Antibody variants against a bacterial DUF4250 domain-containing protein

The starting design is an antibody Fv that sits across an aspartate-rich stretch of helix and loop on a bacterial DUF4250 domain-containing protein. Structures and effects on binding alike come from computer prediction, and none is measured.

Target: MKIDAEKTDINILLSIVNMKLRDDFSDLDDFSAYYDIKKEALEERLKNHGYEYSVSNKQFIKKA

Starting design: VH: EVQLVQSGAEVKKPGESLKISCKGSGYTSDHNAIGWVRQMPGKGLEWMGYILMNLGTTRYSEKFKVQVTISADKSISTAYLQWSSLKASDTAMYYCARRLFRPGRNKGFDVWGQGTLVTVSS VL: DIVMTQTPLSLSVTPGQPASISCRSSQSVLHRNGKNLLHWYLQKPGQSPQLLIYEASNRASGVPDRFSGSGSGTDFTLKISRVEAEDVGVYYCMQNRLLPITFGQGTKVEIK

This is the structural model for those sequences.
């Protein structure tokens, strides 16, 4: 599966990323390194749509 | 067969710079992290930081963040640990260790280098 | 930081007898996927550390089945069912659930 942090539909991106962080990878560093995705690009895209990475939950969650 | 081969032992004086290396071989991908672990004489293991070899991202223990620089040249599968100005308290064994990125599995550091002894004395 | 506390710090064992090492973490090392990000290492005299057990209970390749790991959350145990001369060294637990990665203080195992 190829994931494009800049071009994948935002709802699909969020769903896939959180699913993979829940099931397959220990943290965001692992996920980003496995898929060759710059973590900053992923974080920025999701932040622009109201989601922030929670280190304790290891998930992107809606900002309050 | 995965191996990490570290550069040889170093004897240095306080104030000198040093860059030690950790070269990986025997794996088909740069999708791994190389961590650096310090062991002071007679003491336990301390994680210093790691680098994601494919992305260049570094993470440091706060204790070591301003003390050392971790870097890599992925074209030769080599990670580096570097001091700009050594202190006598930097005398220790330094290990590099690899973590492979795989879905559904976290083996921690599954392959270790042989260690590089750094001795810093006046 | 997650503090890893090992007990005992030193263990003297008659060959062929069992040994047990405890590792407690100050916070849970259990990931949402149900796996404990807790690993055990052995450093034999004069050698690099080597992986024994990953994710609390899985033996690494080539590790004899006399080594076993158990526990979850914050309390973990490494057991050696019959200690052999080659098992001497310092045993470390390590967590990599949260940065910084942290090790226990080590448990030195000796033959008496």
């Amino acid at each position: 599966m190829k994931i494009d942090a800049e071009k994948t539909d935002i709802n699909i991106l969020l769903s896939i990323v959180n699913m993979k962080l829940r099931d397959d990878f220990s943290d965001l560093d692992d996920f980003s390194a496995y898929y060759d995705i710059k973590k900053e690009a992923l974080e920025e895209r999701l932040k622009n749509h109201g989601y922030e990475y929670s280190v304790s939950n290891k998930q992107f969650i809606k900002k309050a | 067969e995965v191996q990490l081969v570290q550069s040889g032992a170093e004897v240095k004086k306080p104030g000198e710079s040093l860059k030690i290396s950790c070269k990986g071989s025997g794996y088909t991908s740069d999708h791994n992290a190389i961590g650096w672990v310090r062991q002071m004489p007679g003491k336990g293991l301390e994680w210093m930081g790691y680098i994601l070899m494919n992305l260049g991202t570094t993470r440091y223990s706060e204790k070591f963040k301003v003390q050392v620089t971790i870097s890599a040249d992925k074209s030769i599968s080599t990670a580096y640990l570097q001091w700009s100005s050594l202190k006598a308290s930097d005398t220790a064994m330094y290990y590099c260790a690899r973590r492979l990125f795989r879905p559904g599995r976290n083996k921690g550091f599954d392959v270790w280098g042989q260690g590089t002894l750094v001795t810093v004395s006046s | 930081d997650i503090v890893m506390t090992q007990t005992p710090l030193s263990l003297s064992v008659t060959p062929g007898q069992p040994a047990s090492i405890s590792c407690r973490s100050s916070q849970s090392v259990l990931h949402r996927n149900g796996k404990n990000l807790l690993h055990w290492y052995l450093q034999k005299p004069g050698q690099s550390p080597q992986l024994l057990i990953y994710e609390a209970s899985n033996r690494a390749s080539g590790v004899p089945d006399r080594f076993s790991g158990s526990g979850s959350g914050t309390d973990f145990t490494l057991k050696i069912s019959r200690v052999e001369a080659e098992d001497v060294g310092v045993y470390y637990c390590m967590q990599n659930r949260l940065l910084p990665i942290t090790f226990g203080q080590g448990t030195k195992v000796e033959i008496k």

Numbering is sequential along each chain. The heavy-chain loops cover the target from D24 to D36, while the light-chain loops meet it around D23 to S26 and S56 to Q59. Each variant is made from and compared with the incumbent, the best design so far.

What happens with heavy-chain N54→L and light-chain L98→Q? N54 hydrogen-bonds to target D36 and the backbone of A33, while L98 only grazes target V55 and K58.

Prediction: Computed binding goes down sharply, and the variant cannot be placed reliably. Leucine's side chain makes no hydrogen bonds, a likely cause, though the light-chain mutation may contribute.

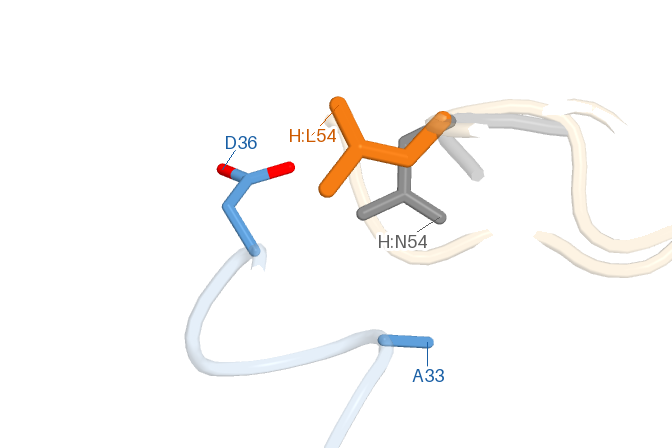
Heavy-chain N54→L is overlaid on the incumbent's pose near target A33 and D36, with the old side chain gray, the new one orange and target residues blue. Throughout, dashed lines are the polar contacts of just the one model drawn; the discussion ignores those that don't recur across predictions.

How do heavy-chain Y50→H and P103→N fare? Y50 hydrogen-bonds to target D29, and P103 rests against target D24, F25 and Y34.

Prediction: The variant comes out behind, with an uncertain pose. Histidine may be too short to reach D29, and asparagine may suit the aromatic patch less than proline's nonpolar ring does.

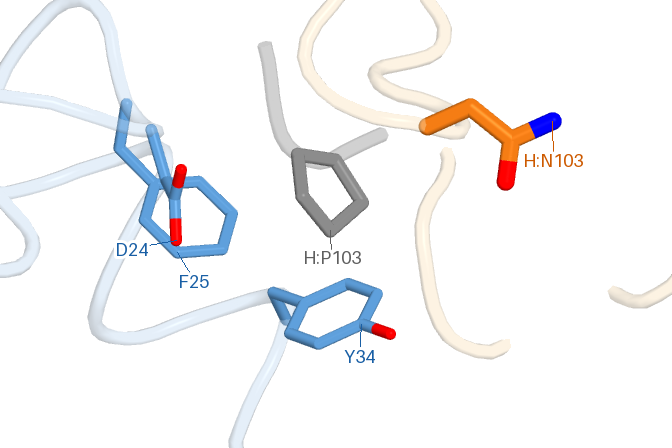
Heavy-chain P103→N is overlaid near target D24, F25 and Y34.

What about heavy-chain L52→R and L55→P in CDR-H2? L52 lies against target D29, and L55 against target S32, A33 and D36.

Prediction: This is a far poorer predicted binder, with no dependable pose. Proline may distort the loop, or arginine may be too bulky despite the acids nearby.

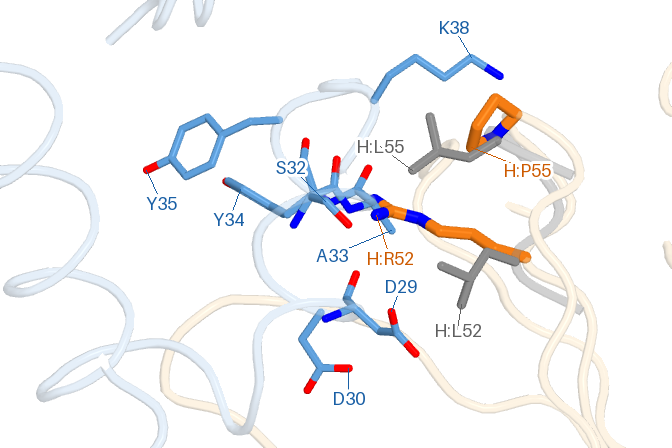
Heavy-chain L52→R and L55→P are overlaid near target D29, D30, S32, A33 and Y34.

What follows from heavy-chain L55→R and R99→Y? L55 covers the target helix around A33, and R99 in CDR-H3 forms a salt bridge with target D30.

Prediction: The variant is predicted to bind much more weakly, and its contacts are unresolved. Tyrosine lacks the charge for that bridge, which plausibly explains part of the loss.

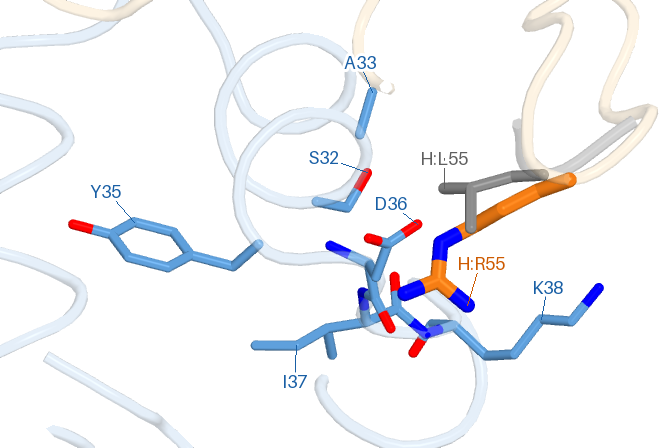
Heavy-chain L55→R is overlaid near target S32, A33, D36 and K38.

What if heavy-chain F101→M accompanies light-chain N33→T? F101 presses against target D30, A33 and Y34, and N33 touches target D23.

Prediction: Computed binding goes down steeply, leaving no clear pose. Flexible methionine may fit the helix poorly, or branched threonine may disturb CDR-L1; the effects cannot be separated.

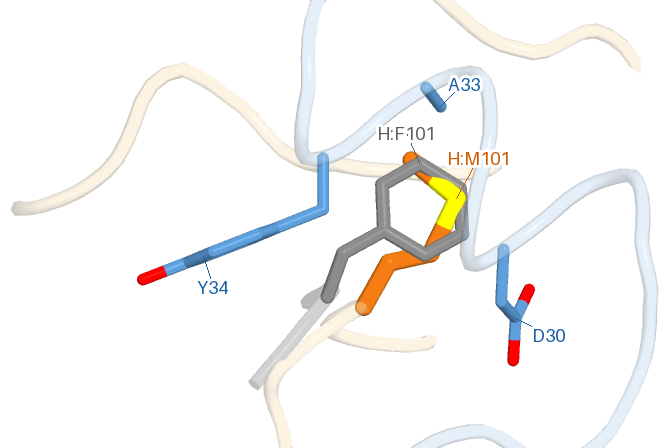
Heavy-chain F101→M is shown with target D30, A33 and Y34.

How do heavy-chain H31→K and L55→Q compare? H31 in CDR-H1 hydrogen-bonds to target D36, and L55 touches target S32, A33 and D36.

Prediction: Computed binding is about level, so the incumbent stays. K31 lies against target Y34 and hydrogen-bonds to its backbone, while Q55 touches target A33 and bonds to the backbones of S32 and I37. Heavy-chain Y50 and N54 lose their bonds to target D29 and D36, so gains and losses may cancel.

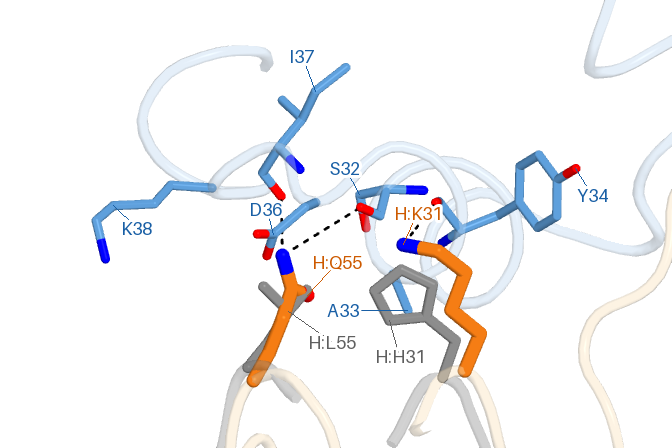
Heavy-chain H31→K and L55→Q appear with target S32, A33, Y34, D36 and I37.

What do heavy-chain R99→G and F101→M do? Both original residues meet target D30, the arginine by charge and the phenylalanine by packing.

Prediction: The variant comes out far behind and has no trustworthy pose. Glycine cannot form the salt bridge and may loosen CDR-H3, while methionine's share is unknown.

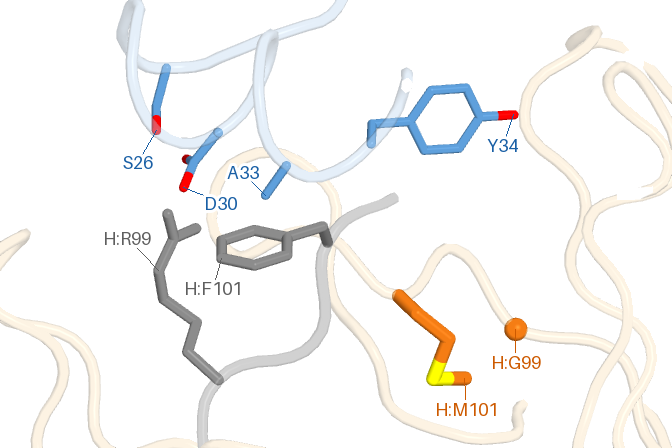
Heavy-chain R99→G and F101→M appear with target S26, D30, A33 and Y34.

What about heavy-chain N54→L with G104→S? N54 bonds to target A33 and D36, and G104 shares a backbone-to-backbone hydrogen bond with target D24.

Prediction: The variant is predicted to bind more weakly, in an uncertain position. Leucine again removes a polar group, and serine may resist a backbone shape that glycine allows.

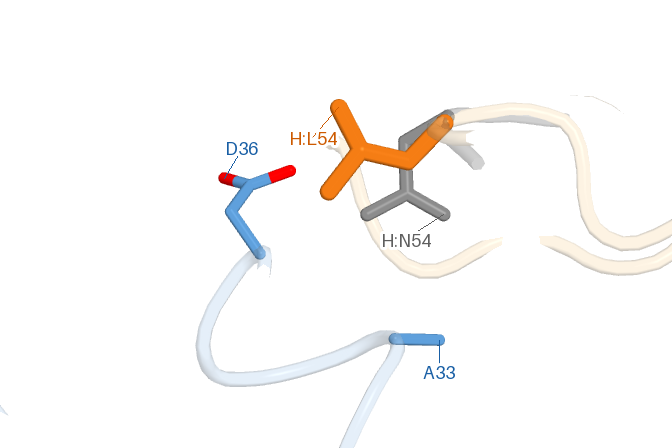
Heavy-chain N54→L is overlaid near target A33 and D36.

What does heavy-chain R99→N do alone, at the position paired with target D30?

Prediction: Computed binding goes down. No reliable pose emerges, but asparagine is short and neutral, so loss of the salt bridge is the likely reason.

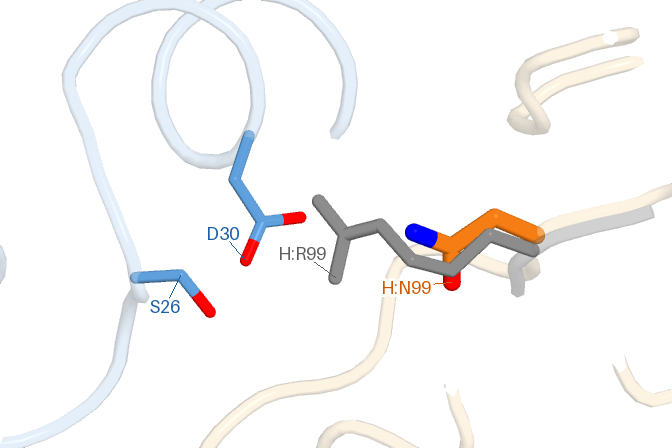
Heavy-chain R99→N is shown with target S26 and D30.

How do heavy-chain G104→V and light-chain R32→Y fare? G104 bonds to the backbone of target D24, and R32 rests on target Q59.

Prediction: This is a poorer predicted binder whose placement is unclear. Branched valine may strain the CDR-H3 turn, though the tyrosine could also be responsible.

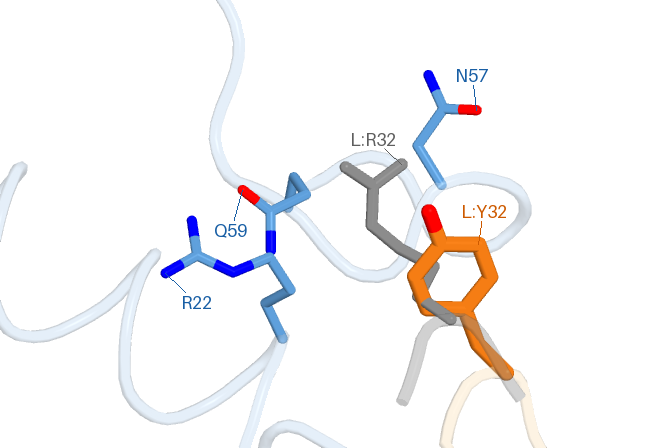
Light-chain R32→Y is shown with target R22, N57 and Q59.

What happens with heavy-chain N54→S alone? The asparagine links the backbone of target A33 with target D36.

Prediction: Computed binding goes down sharply, with no settled pose. Serine is polar but shorter, which suggests that this position depends on the reach and geometry of the amide.

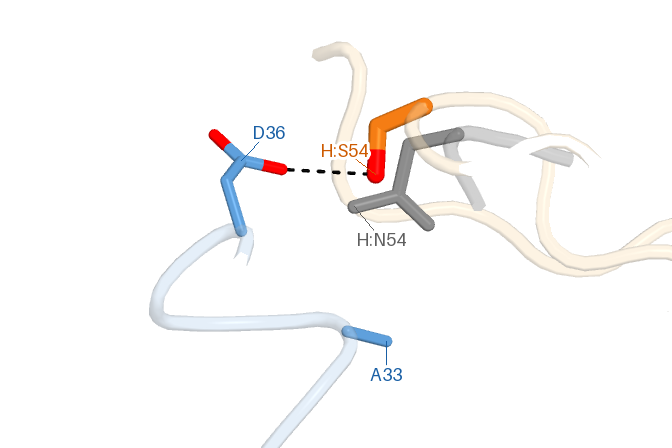
Heavy-chain N54→S is shown with target A33 and D36.

How do heavy-chain R99→L and G104→L, both in CDR-H3, compare? R99 forms the salt bridge with target D30, and G104 bonds to the backbone of target D24.

Prediction: The variant comes out behind, and its position on the target is uncertain. Leucine at 99 has no charge to offer the aspartate, and at 104 it may crowd the turn; either could account for the loss.

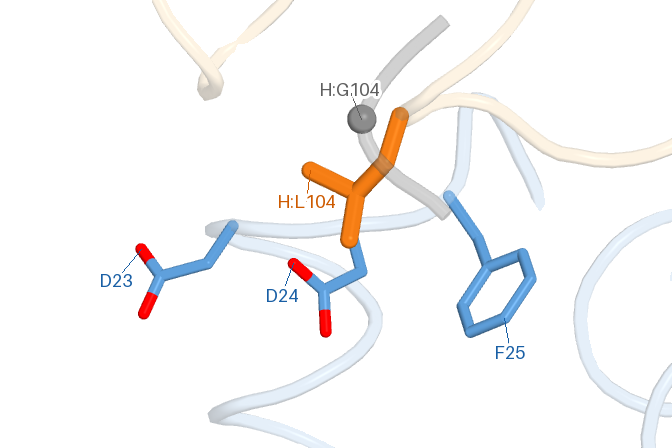
Heavy-chain G104→L is overlaid near target D23, D24 and F25.

What happens with light-chain R97→Y in CDR-L3? R97 hydrogen-bonds to the backbone of target S56, and its own backbone bonds to target K58.

Prediction: The variant is predicted to bind much more tightly and becomes the incumbent. Y97 gives up the S56 bond but keeps the one to K58, and both it and light-chain H31 now lie against that lysine. A neutral ring probably suits lysine's long hydrocarbon stem better than another positive side chain does.

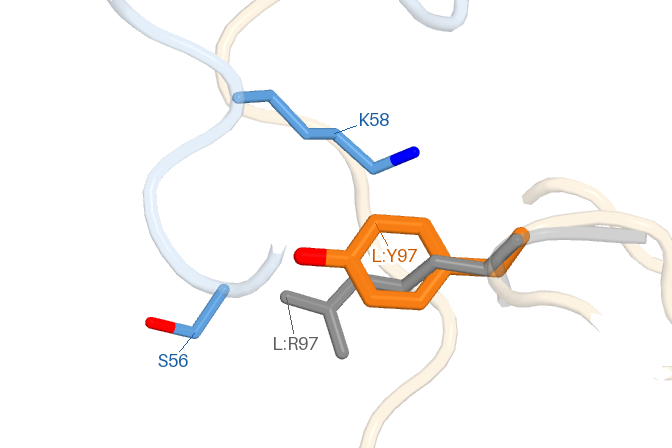
Light-chain R97→Y is shown with target S56 and K58.

What about heavy-chain L55→Y? In this incumbent, L55 touches target S32, A33, D36 and I37.

Prediction: Computed binding is essentially unchanged, and leucine stays. Tyrosine shifts onto target D36, I37 and K38. Heavy-chain Y50 and R59 gain packing against target D29, heavy-chain H31 swaps its bond from target D36 to A33, and heavy-chain N54 loses its hold on A33. The trade appears even.

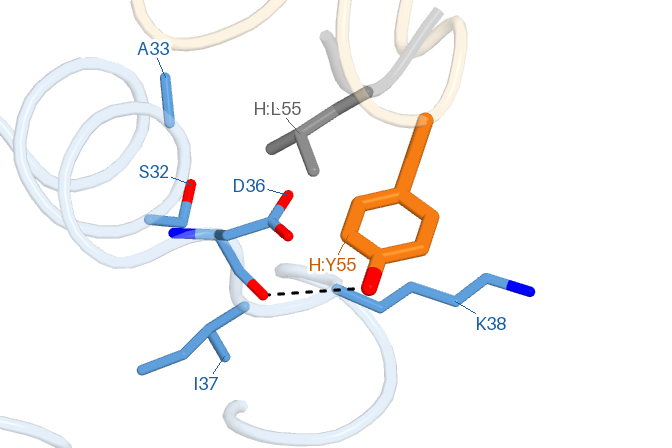
Heavy-chain L55→Y is shown with target S32, A33, D36, I37 and K38.

What follows from heavy-chain H31→K and R102→I? H31 touches and hydrogen-bonds to target D36, while R102 only brushes target D24 and F25.

Prediction: The variant comes out ahead, and both mutations carry forward. K31 lies against target Y34, and I102 just skims target D24. Lysine may suit the acidic surroundings, but its earlier pairing was level, and these contacts do not clearly explain the gain.

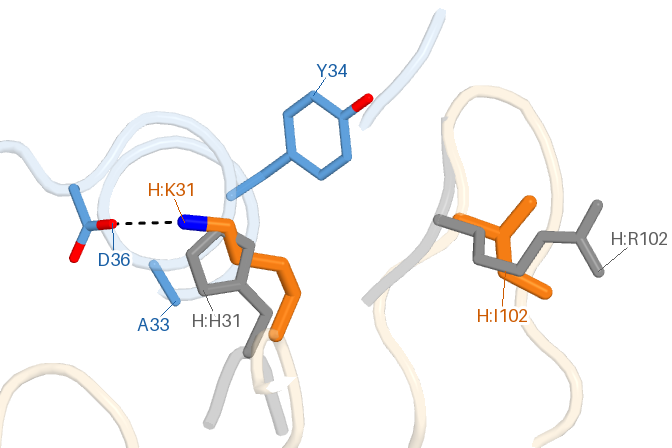
Heavy-chain H31→K and R102→I appear with target A33, Y34 and D36.

How do heavy-chain F101→I and light-chain R32→S compare? F101 now touches target D30 and A33, and R32 touches target R22 and Q59.

Prediction: This better predicted binder becomes the incumbent. I101 keeps only the D30 contact, and heavy-chain N54 stops packing against target A33. Light-chain S32 and N33 both gain hydrogen bonds to the backbone of target R22. Removing one of two neighboring arginines may let CDR-L1 settle closer, though neither mutation is tested alone.

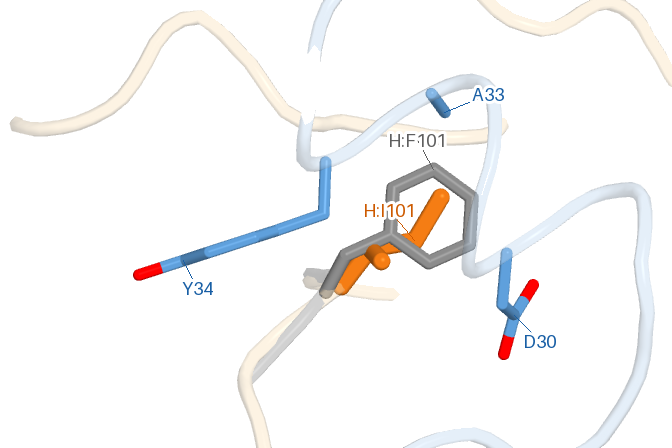
Heavy-chain F101→I is shown with target D30, A33 and Y34.

What do heavy-chain R99→N and light-chain Y97→Q do? R99 pairs with target D30, and Y97 lies along target K58.

Prediction: Computed binding goes down, and the incumbent stays. N99 finds no lasting contact. Q97 hydrogen-bonds to K58, but neither it nor light-chain H31 packs there. These losses probably outweigh the renewed packing of heavy-chain N54 against target A33.

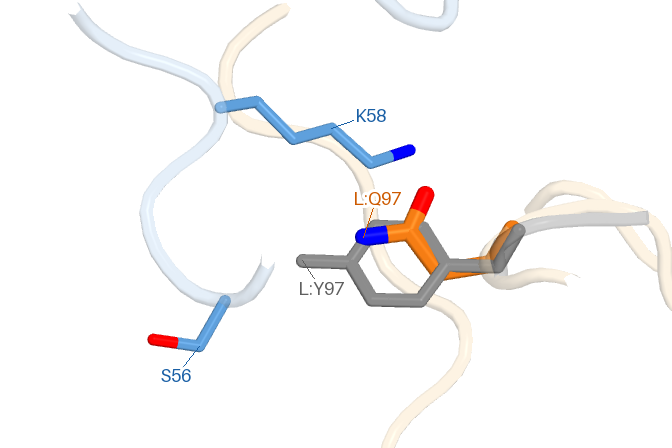
Light-chain Y97→Q is shown with target S56 and K58.

The best design overall carries heavy-chain H31→K, F101→I and R102→I with light-chain R32→S and R97→Y, and is predicted to bind far more tightly than the start.

Final design: VH: EVQLVQSGAEVKKPGESLKISCKGSGYTSDKNAIGWVRQMPGKGLEWMGYILMNLGTTRYSEKFKVQVTISADKSISTAYLQWSSLKASDTAMYYCARRLIIPGRNKGFDVWGQGTLVTVSS VL: DIVMTQTPLSLSVTPGQPASISCRSSQSVLHSNGKNLLHWYLQKPGQSPQLLIYEASNRASGVPDRFSGSGSGTDFTLKISRVEAEDVGVYYCMQNYLLPITFGQGTKVEIK

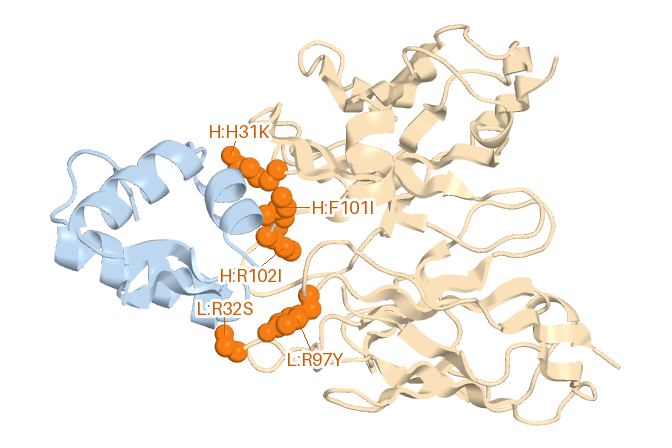
The final complex shows the target in pale blue and the binder in pale orange, with side chains that differ from the start as orange spheres.

What does this target want from a binder? The predictions favor positive or hydrogen-bonding heavy-chain partners for its aspartates: R99 for target D30, Y50 and R59 for target D29, and N54 for target D36, which also forms a salt bridge with heavy-chain K31 in the final model. Single mutations support N54 and R99 most directly. Nonpolar heavy-chain L52, I101 and P103 supply packing, G104 bonds to the target backbone, and position 55 appears to tolerate leucine, glutamine or tyrosine.

Beside the target's basic residues, the predictions favor neutral light-chain side chains: an aromatic ring at 97 against target K58 and, less certainly, a small polar residue at 32 by target R22. They disfavor shortening heavy-chain N54 or making it nonpolar, and removing the charge of heavy-chain R99. Paired mutations also caution against replacing heavy-chain P103 or G104, and against heavy-chain methionine at 101 or proline or arginine at 55.